Scientist: How does a binder grip a largely helical surface where charged and polar side chains, costly to strip of water, sit among small hydrophobic patches? That is the problem posed by this site on a PucR family transcriptional regulator from Nocardia.

The target sequence, possibly a single domain, is: MEYTLARSGAARADLAAVLNPLDDQPQLAQTLELYLDTDFNQLATARALYVHRNTVTYRLSRIHELTGFDPASTAGAVQLAAARMARRIHSGHFTG

The starting nanobody, numbered sequentially along its chain, is: EVQLQASGGGFVQPGGSLRLSCAASGYPFSLYAEGWFRQAPGKEREFVSAILGWGRGKTYYADSVKGRFTISRDNSKNTVYLQMNSLRAEDTATYYCAPLVFLDPNPFTFRVLYWGQGTQVTVSS

The predicted pose of the binder on its target:
Amino acid sequence: MEYTLARSGAARADLAAVLNPLDDQPQLAQTLELYLDTDFNQLATARALYVHRNTVTYRLSRIHELTGFDPASTAGAVQLAAARMARRIHSGHFTG
Amino acid sequence: EVQLQASGGGFVQPGGSLRLSCAASGYPFSLYAEGWFRQAPGKEREFVSAILGWGRGKTYYADSVKGRFTISRDNSKNTVYLQMNSLRAEDTATYYCAPLVFLDPNPFTFRVLYWGQGTQVTVSS
């Protein structure tokens, strides 16, 4: 199942769209990036953002509401990580 | 140790162009937004432009520089750039780059985590 979705361009596009609601919410998007990079560690995320842990908890709840996947659950975090992987990243890209 | 080094400043006539670069190290560059700021003599440091490190790399500009300045980044080189065109005397300032963290409740409010060393831009006849 997972390989079929990851190998399909149409499936990848649908999965990448999961994160579109965060484009206008940079504090939520940044929080998710750090949360995934710290292996789903809320305290480490709070430290990296210089915010209280409760702020991270609140933001993860907002991410759940906007994307439909709960970052605090194992299944939701895996789906959000897959969505991030499917999404185009502007590494090395110049805007101008 | 976090380091940010801005470069590329200089003297230029009004209407001219400059391209600033800022090399960053000591933090996971692509996980932070990067911003350019400037400070003219006797004035407070002010926001110029920002670019996100994720998604499509959304950009933001102060009204005074829109249409004249273009921010970009290269995550493989840990570097953020500022192309400054149609320069004016009021653009004269020391320019700084910095990693940003966005805040609540206003999602476009941010905190600067570290200040780099600046580069001087002087626009004069």

Colleague: It needs to cover the patches while offering buried polar groups a partner. The interfaces here are generated by a model, and the effects on binding are predicted from them, not measured. Each trial alters the nanobody and is compared with the best design so far, the reference.

Scientist: What do L52->Y and K58->R in CDR2 do?

Colleague: They are predicted to improve binding, and both enter the reference. L52 has no lasting contact, whereas the longer tyrosine lies against target P26 and Q30 and hydrogen-bonds to the Q30 backbone. Arginine keeps lysine's salt bridge to target D24 and adds a hydrogen bond to the D23 backbone. The pose also shifts, and either replacement could be responsible.

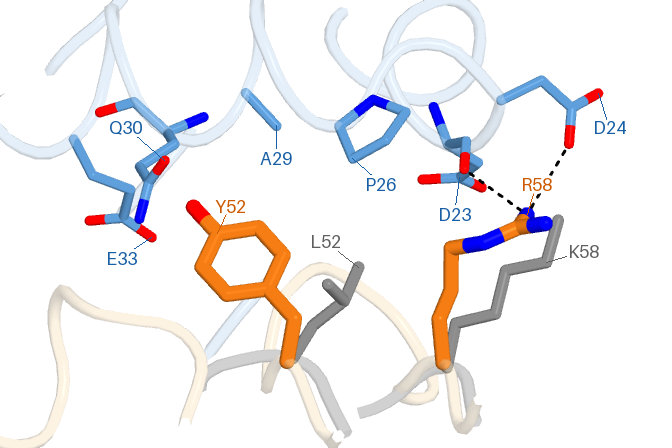
L52->Y and K58->R are shown with target D23, D24, P26 and Q30, with old side chains gray, new ones orange and target residues blue. The close-ups each come from a single predicted structure, whose polar contacts are dashed; a bond that most other predictions lack is treated as absent in the text.

Scientist: And L31->I in CDR1 with R56->N in CDR2?

Colleague: That pair comes out far behind in the prediction. L31 rests against target E33, L34 and D37, while R56 has no regular partner. Isoleucine branches closer to the backbone and may fit that helix poorly, but the variant cannot be placed reliably, so this is conjecture.

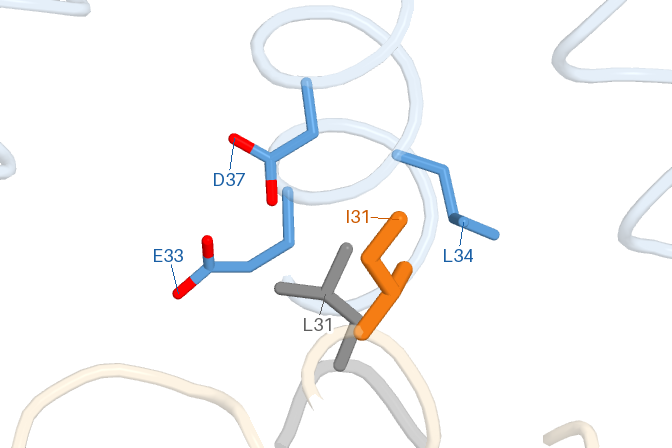
L31->I is shown with target E33, L34 and D37.

Scientist: What about F102->Y, P105->W and T109->S in CDR3?

Colleague: The predicted effect is strongly positive, and all three are kept. Like phenylalanine, Y102 covers target P26 and Q27 and bonds to Q30 through its backbone, although its packing against Q30 goes. P105 only leans on target Q27, whereas W105 makes a backbone hydrogen bond to it, plausibly because replacing proline frees an amide NH. Position 109 stays out of steady contact. The trial cannot apportion the credit.

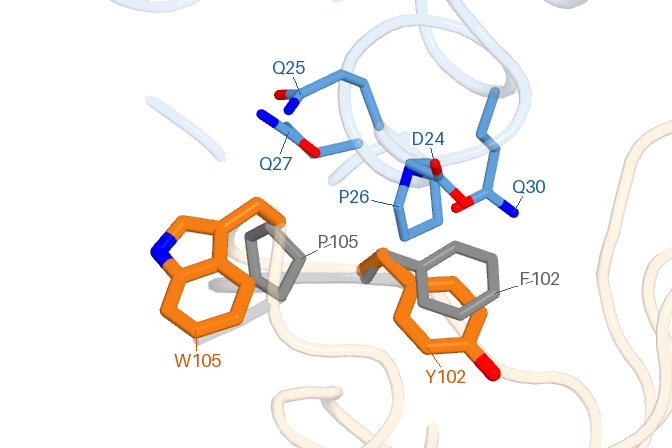
F102->Y and P105->W are shown with target P26, Q27 and Q30.

Scientist: How do G53->L and G55->A in CDR2 fare?

Colleague: This variant is predicted to bind much worse. Both glycines skim target F94. L53 now reaches target E33 and A55 finds no partner, while the pose moves: binder L31 leaves E33, and binder W54 leaves target P26 and Q30. The loop may need glycine's small size or flexibility to seat W54.

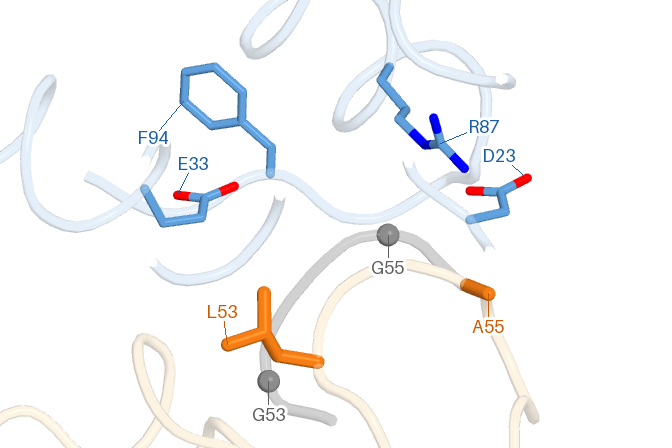
G53->L and G55->A appear with target E33, R87 and F94.

Scientist: Suppose R58->K in CDR2 accompanies L103->F and P107->L in CDR3?

Colleague: Together they are predicted to impair binding severely. In the reference, R58 engages target D23 and D24, the L103 backbone bonds to target R59, and P107 grazes target P26. Extra bulk and the loss of proline might reshape CDR3, but there is no trustworthy pose to check.

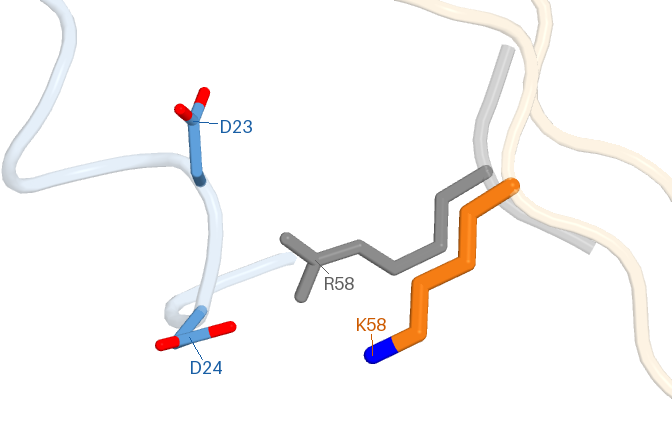
R58->K is shown with target D23 and D24.

Scientist: What follows from I51->E in CDR2 with L100->R and D104->S in CDR3?

Colleague: A large negative predicted effect, with the binding position left uncertain. I51 and D104 only brush the target, while the L100 backbone bonds to target Q30. Putting charges in place of hydrophobic side chains could disturb how the loops themselves pack.

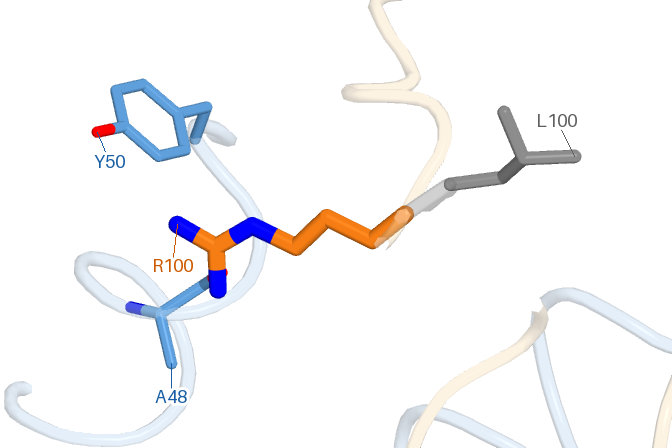
L100->R, laid onto the earlier design's pose, appears with target A48 and Y50.

Scientist: And G53->R with W54->T in CDR2?

Colleague: The prediction puts them far behind. W54 spreads across target P26, A29, Q30 and E33, a surface threonine is too small to cover, and arginine may crowd the space beside it. Both explanations are inferences, since the model cannot settle on a pose.

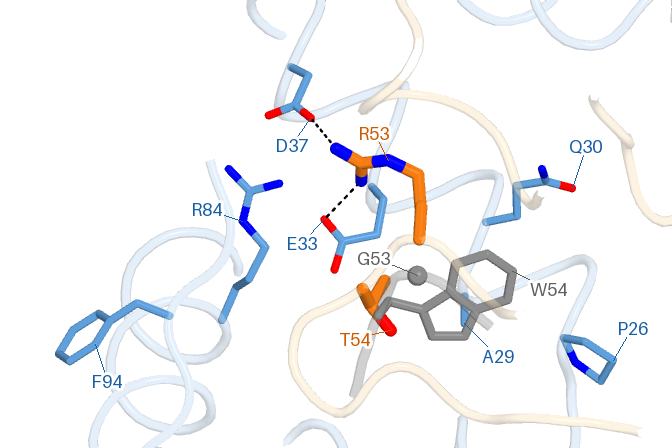
G53->R and W54->T are shown with target P26, A29, Q30 and E33.

Scientist: What happens with L100->A and Y102->N in CDR3?

Colleague: Predicted binding is much worse, and no dependable complex emerges. Both original residues bond to target Q30 through their backbones. Smaller residues could do that in principle, but asparagine lacks the ring that covers target P26 and Q27, and both side chains may help position the loop.

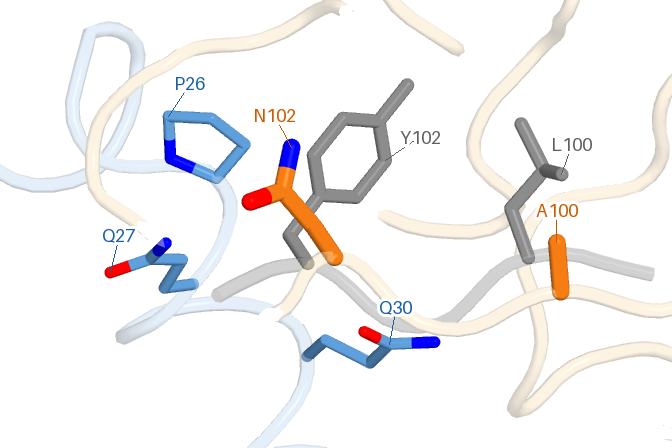
L100->A and Y102->N appear with target P26, Q27 and Q30.

Scientist: How about V101->M and W105->N, also in CDR3?

Colleague: Their predicted effect is strongly negative. V101 fits against target Q30 and L49; methionine retains only L49, and binder Y32 loses target L34 and A48. Yet N105 hydrogen-bonds to target Q25 and the Q27 and L28 backbones, where W105 bonds only to Q27. Such polar gains compete with water and may not repay the lost packing.

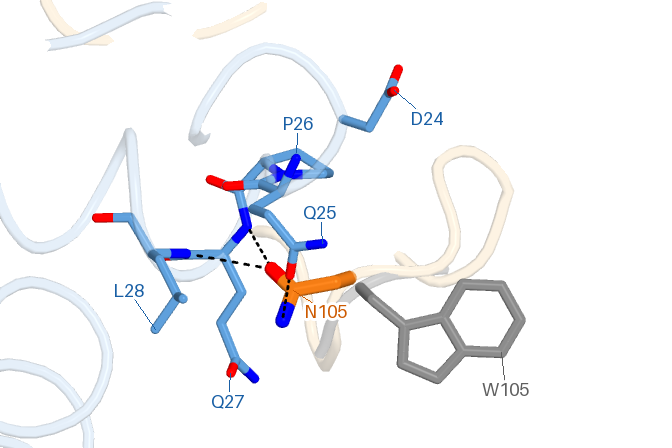
W105->N is shown with target Q25, Q27 and L28.

Scientist: Take I51->L and R58->H in CDR2, plus Y102->W in CDR3.

Colleague: That trial comes out far behind in the prediction. Position 51 loses a faint contact with target G96, H58 keeps target D23 but not the D24 salt bridge, and W102 reproduces tyrosine's contacts. Binder W54 also moves off target P26 and Q30 toward L19 and R84, which may matter more than the local changes.

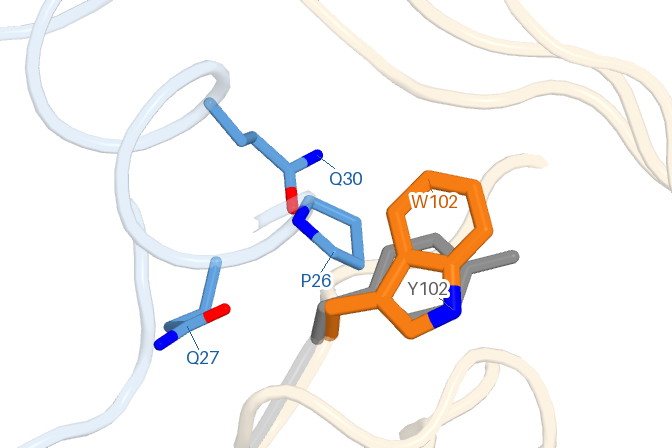
Y102->W is shown with target P26, Q27 and Q30.

Scientist: What of Y52->N and G55->L in CDR2, with R111->K in CDR3?

Colleague: They are predicted to impair binding. N52 gives up tyrosine's packing against target P26, and the shorter K111 loses arginine's hydrogen bond to the target Y50 backbone. L55 settles against target R87, which glycine hardly reaches, but apparently that does not compensate.

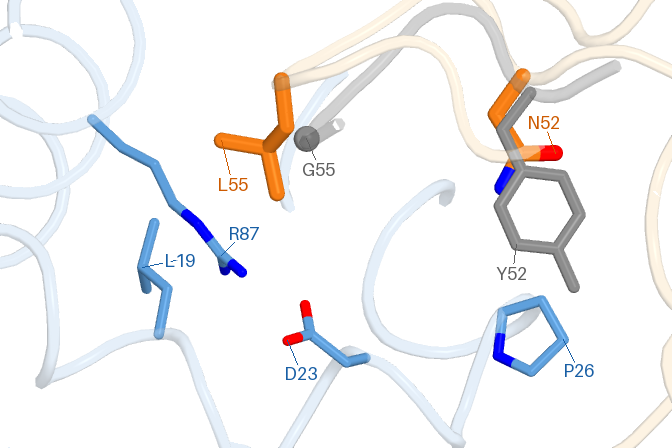
Y52->N and G55->L appear with target P26 and R87.

Scientist: And R58->Q in CDR2 with V112->P in CDR3?

Colleague: This pair comes out ahead in the prediction and joins the reference. Glutamine keeps the hydrogen bond to the target D23 backbone, losing arginine's packing there and its salt bridge to D24. Neither residue at 112 steadily touches the target, so the contacts do not explain the gain. Proline might stiffen CDR3 usefully, and an exposed salt bridge is often worth little.

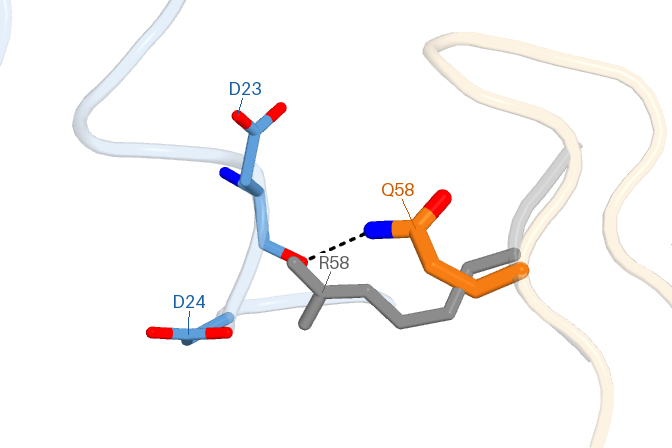
R58->Q is shown with target D23 and D24.

Scientist: What do G57->K in CDR2 and L100->Y and Y114->W in CDR3 give?

Colleague: A design predicted to bind far worse, without a credible pose. In the reference, G57 skims target F94, the L100 backbone bonds to target Q30, and Y114 hydrogen-bonds to target Y50. Every replacement adds bulk, and tryptophan lacks tyrosine's hydroxyl, so crowding or a lost bond is possible.

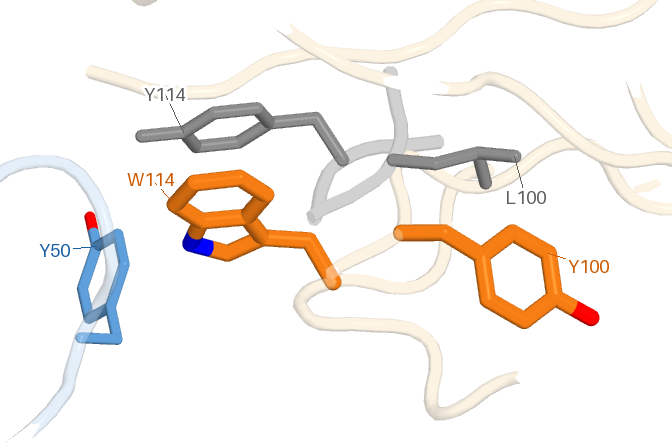
L100->Y and Y114->W appear with target Y50.

Scientist: How do I51->L and G57->D in CDR2 fare with L103->I in CDR3?

Colleague: The predicted effect is large and negative. Positions 51 and 57 lose their light contact with target F94, while I103 preserves the backbone bond to target R59. The nanobody shifts, and its W54 trades target P26 and Q30 for L19, L22 and D23, suggesting a less favorable seating of CDR2.

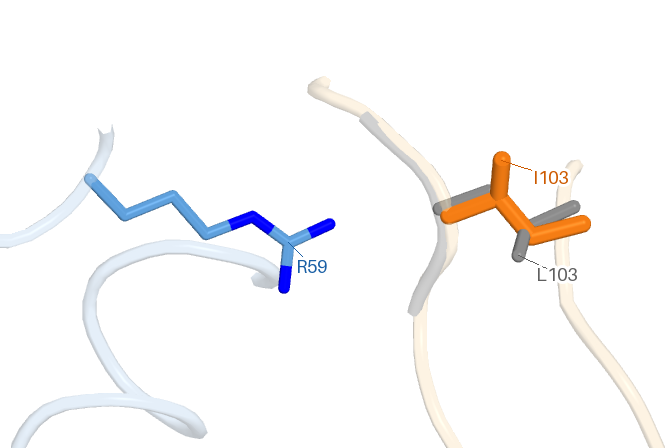
L103->I is shown with target R59.

Scientist: What about Y32->L in CDR1 and W105->H in CDR3?

Colleague: They are predicted to impair binding greatly. Y32 lies against target L34 and hydrogen-bonds to the A48 backbone; leucine, with no polar group on its side chain, meets Q30 instead in an altered pose. H105 keeps the backbone bond to target Q27. That points toward position 32, without isolating it.

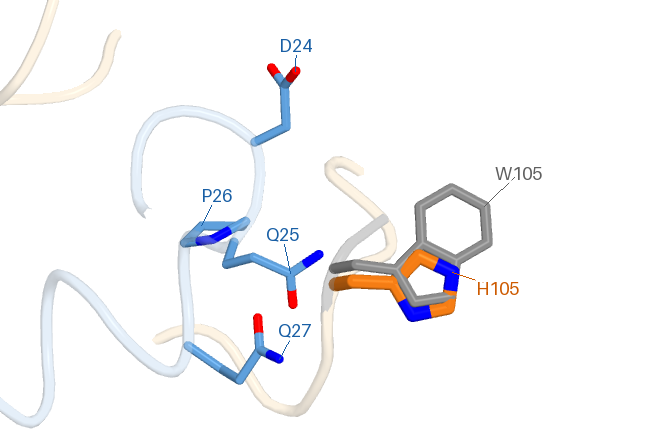
W105->H is shown with target Q25, P26 and Q27.

Scientist: And L31->P in CDR1 with G53->A in CDR2?

Colleague: They fall far behind in the prediction. Proline keeps leucine's contact with target L34 but loses D37 and the backbone bond to Q30, perhaps because it has no amide NH. Position 53 has no steady partner either way, yet binder W54 again leaves target P26 and Q30, and binder Q58 loses its bond to target D23. Even an added methyl group might disturb this loop.

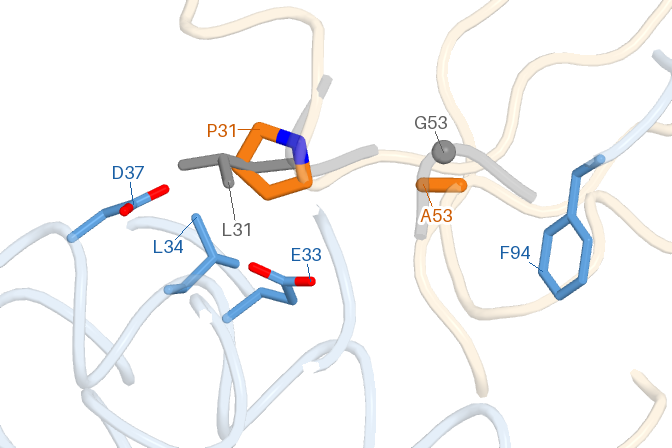
L31->P and G53->A appear with target E33, L34, D37 and F94.

Scientist: Which design is best overall?

Colleague: The one carrying L52->Y, K58->Q, F102->Y, P105->W, T109->S and V112->P relative to the start. It is predicted to bind far better than the starting nanobody, with a confidently modelled interface.

Its sequence is: EVQLQASGGGFVQPGGSLRLSCAASGYPFSLYAEGWFRQAPGKEREFVSAIYGWGRGQTYYADSVKGRFTISRDNSKNTVYLQMNSLRAEDTATYYCAPLVYLDWNPFSFRPLYWGQGTQVTVSS

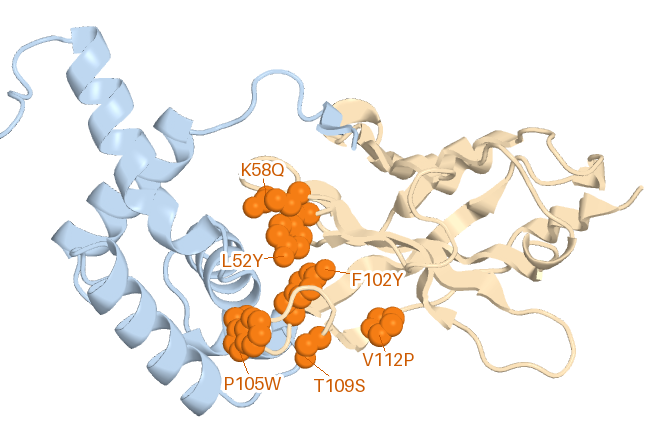
The whole final complex shows the target in pale blue, the binder in pale orange and side chains that differ from the start as orange spheres.

Scientist: So what does this target want from a binder?

Colleague: The predictions favor aromatic side chains at binder 52, 54 and 102 around target P26, with W54 extending along the helix to Q30 and E33. They favor hydrophobic packing from binder L31, Y32 and V101 on target L34 and L49, and hydrogen-bonding side chains, R111 and Y114, at target Y50. The CDR3 backbone at 100, 102, 103 and 105 should stay available to target Q27, Q30 and R59. At binder 58, a neutral hydrogen-bonding side chain suffices, at least alongside P112.

They disfavor enlarging the CDR2 glycines, stripping the rings from binder 32, 52, 54 or 102, and combinations that pull W54 off its patch. A backbone contact is also no guarantee that a side chain is expendable, since every variant replacing L100 falls far behind. Because all replacements come in groups, these preferences for individual positions remain inferences.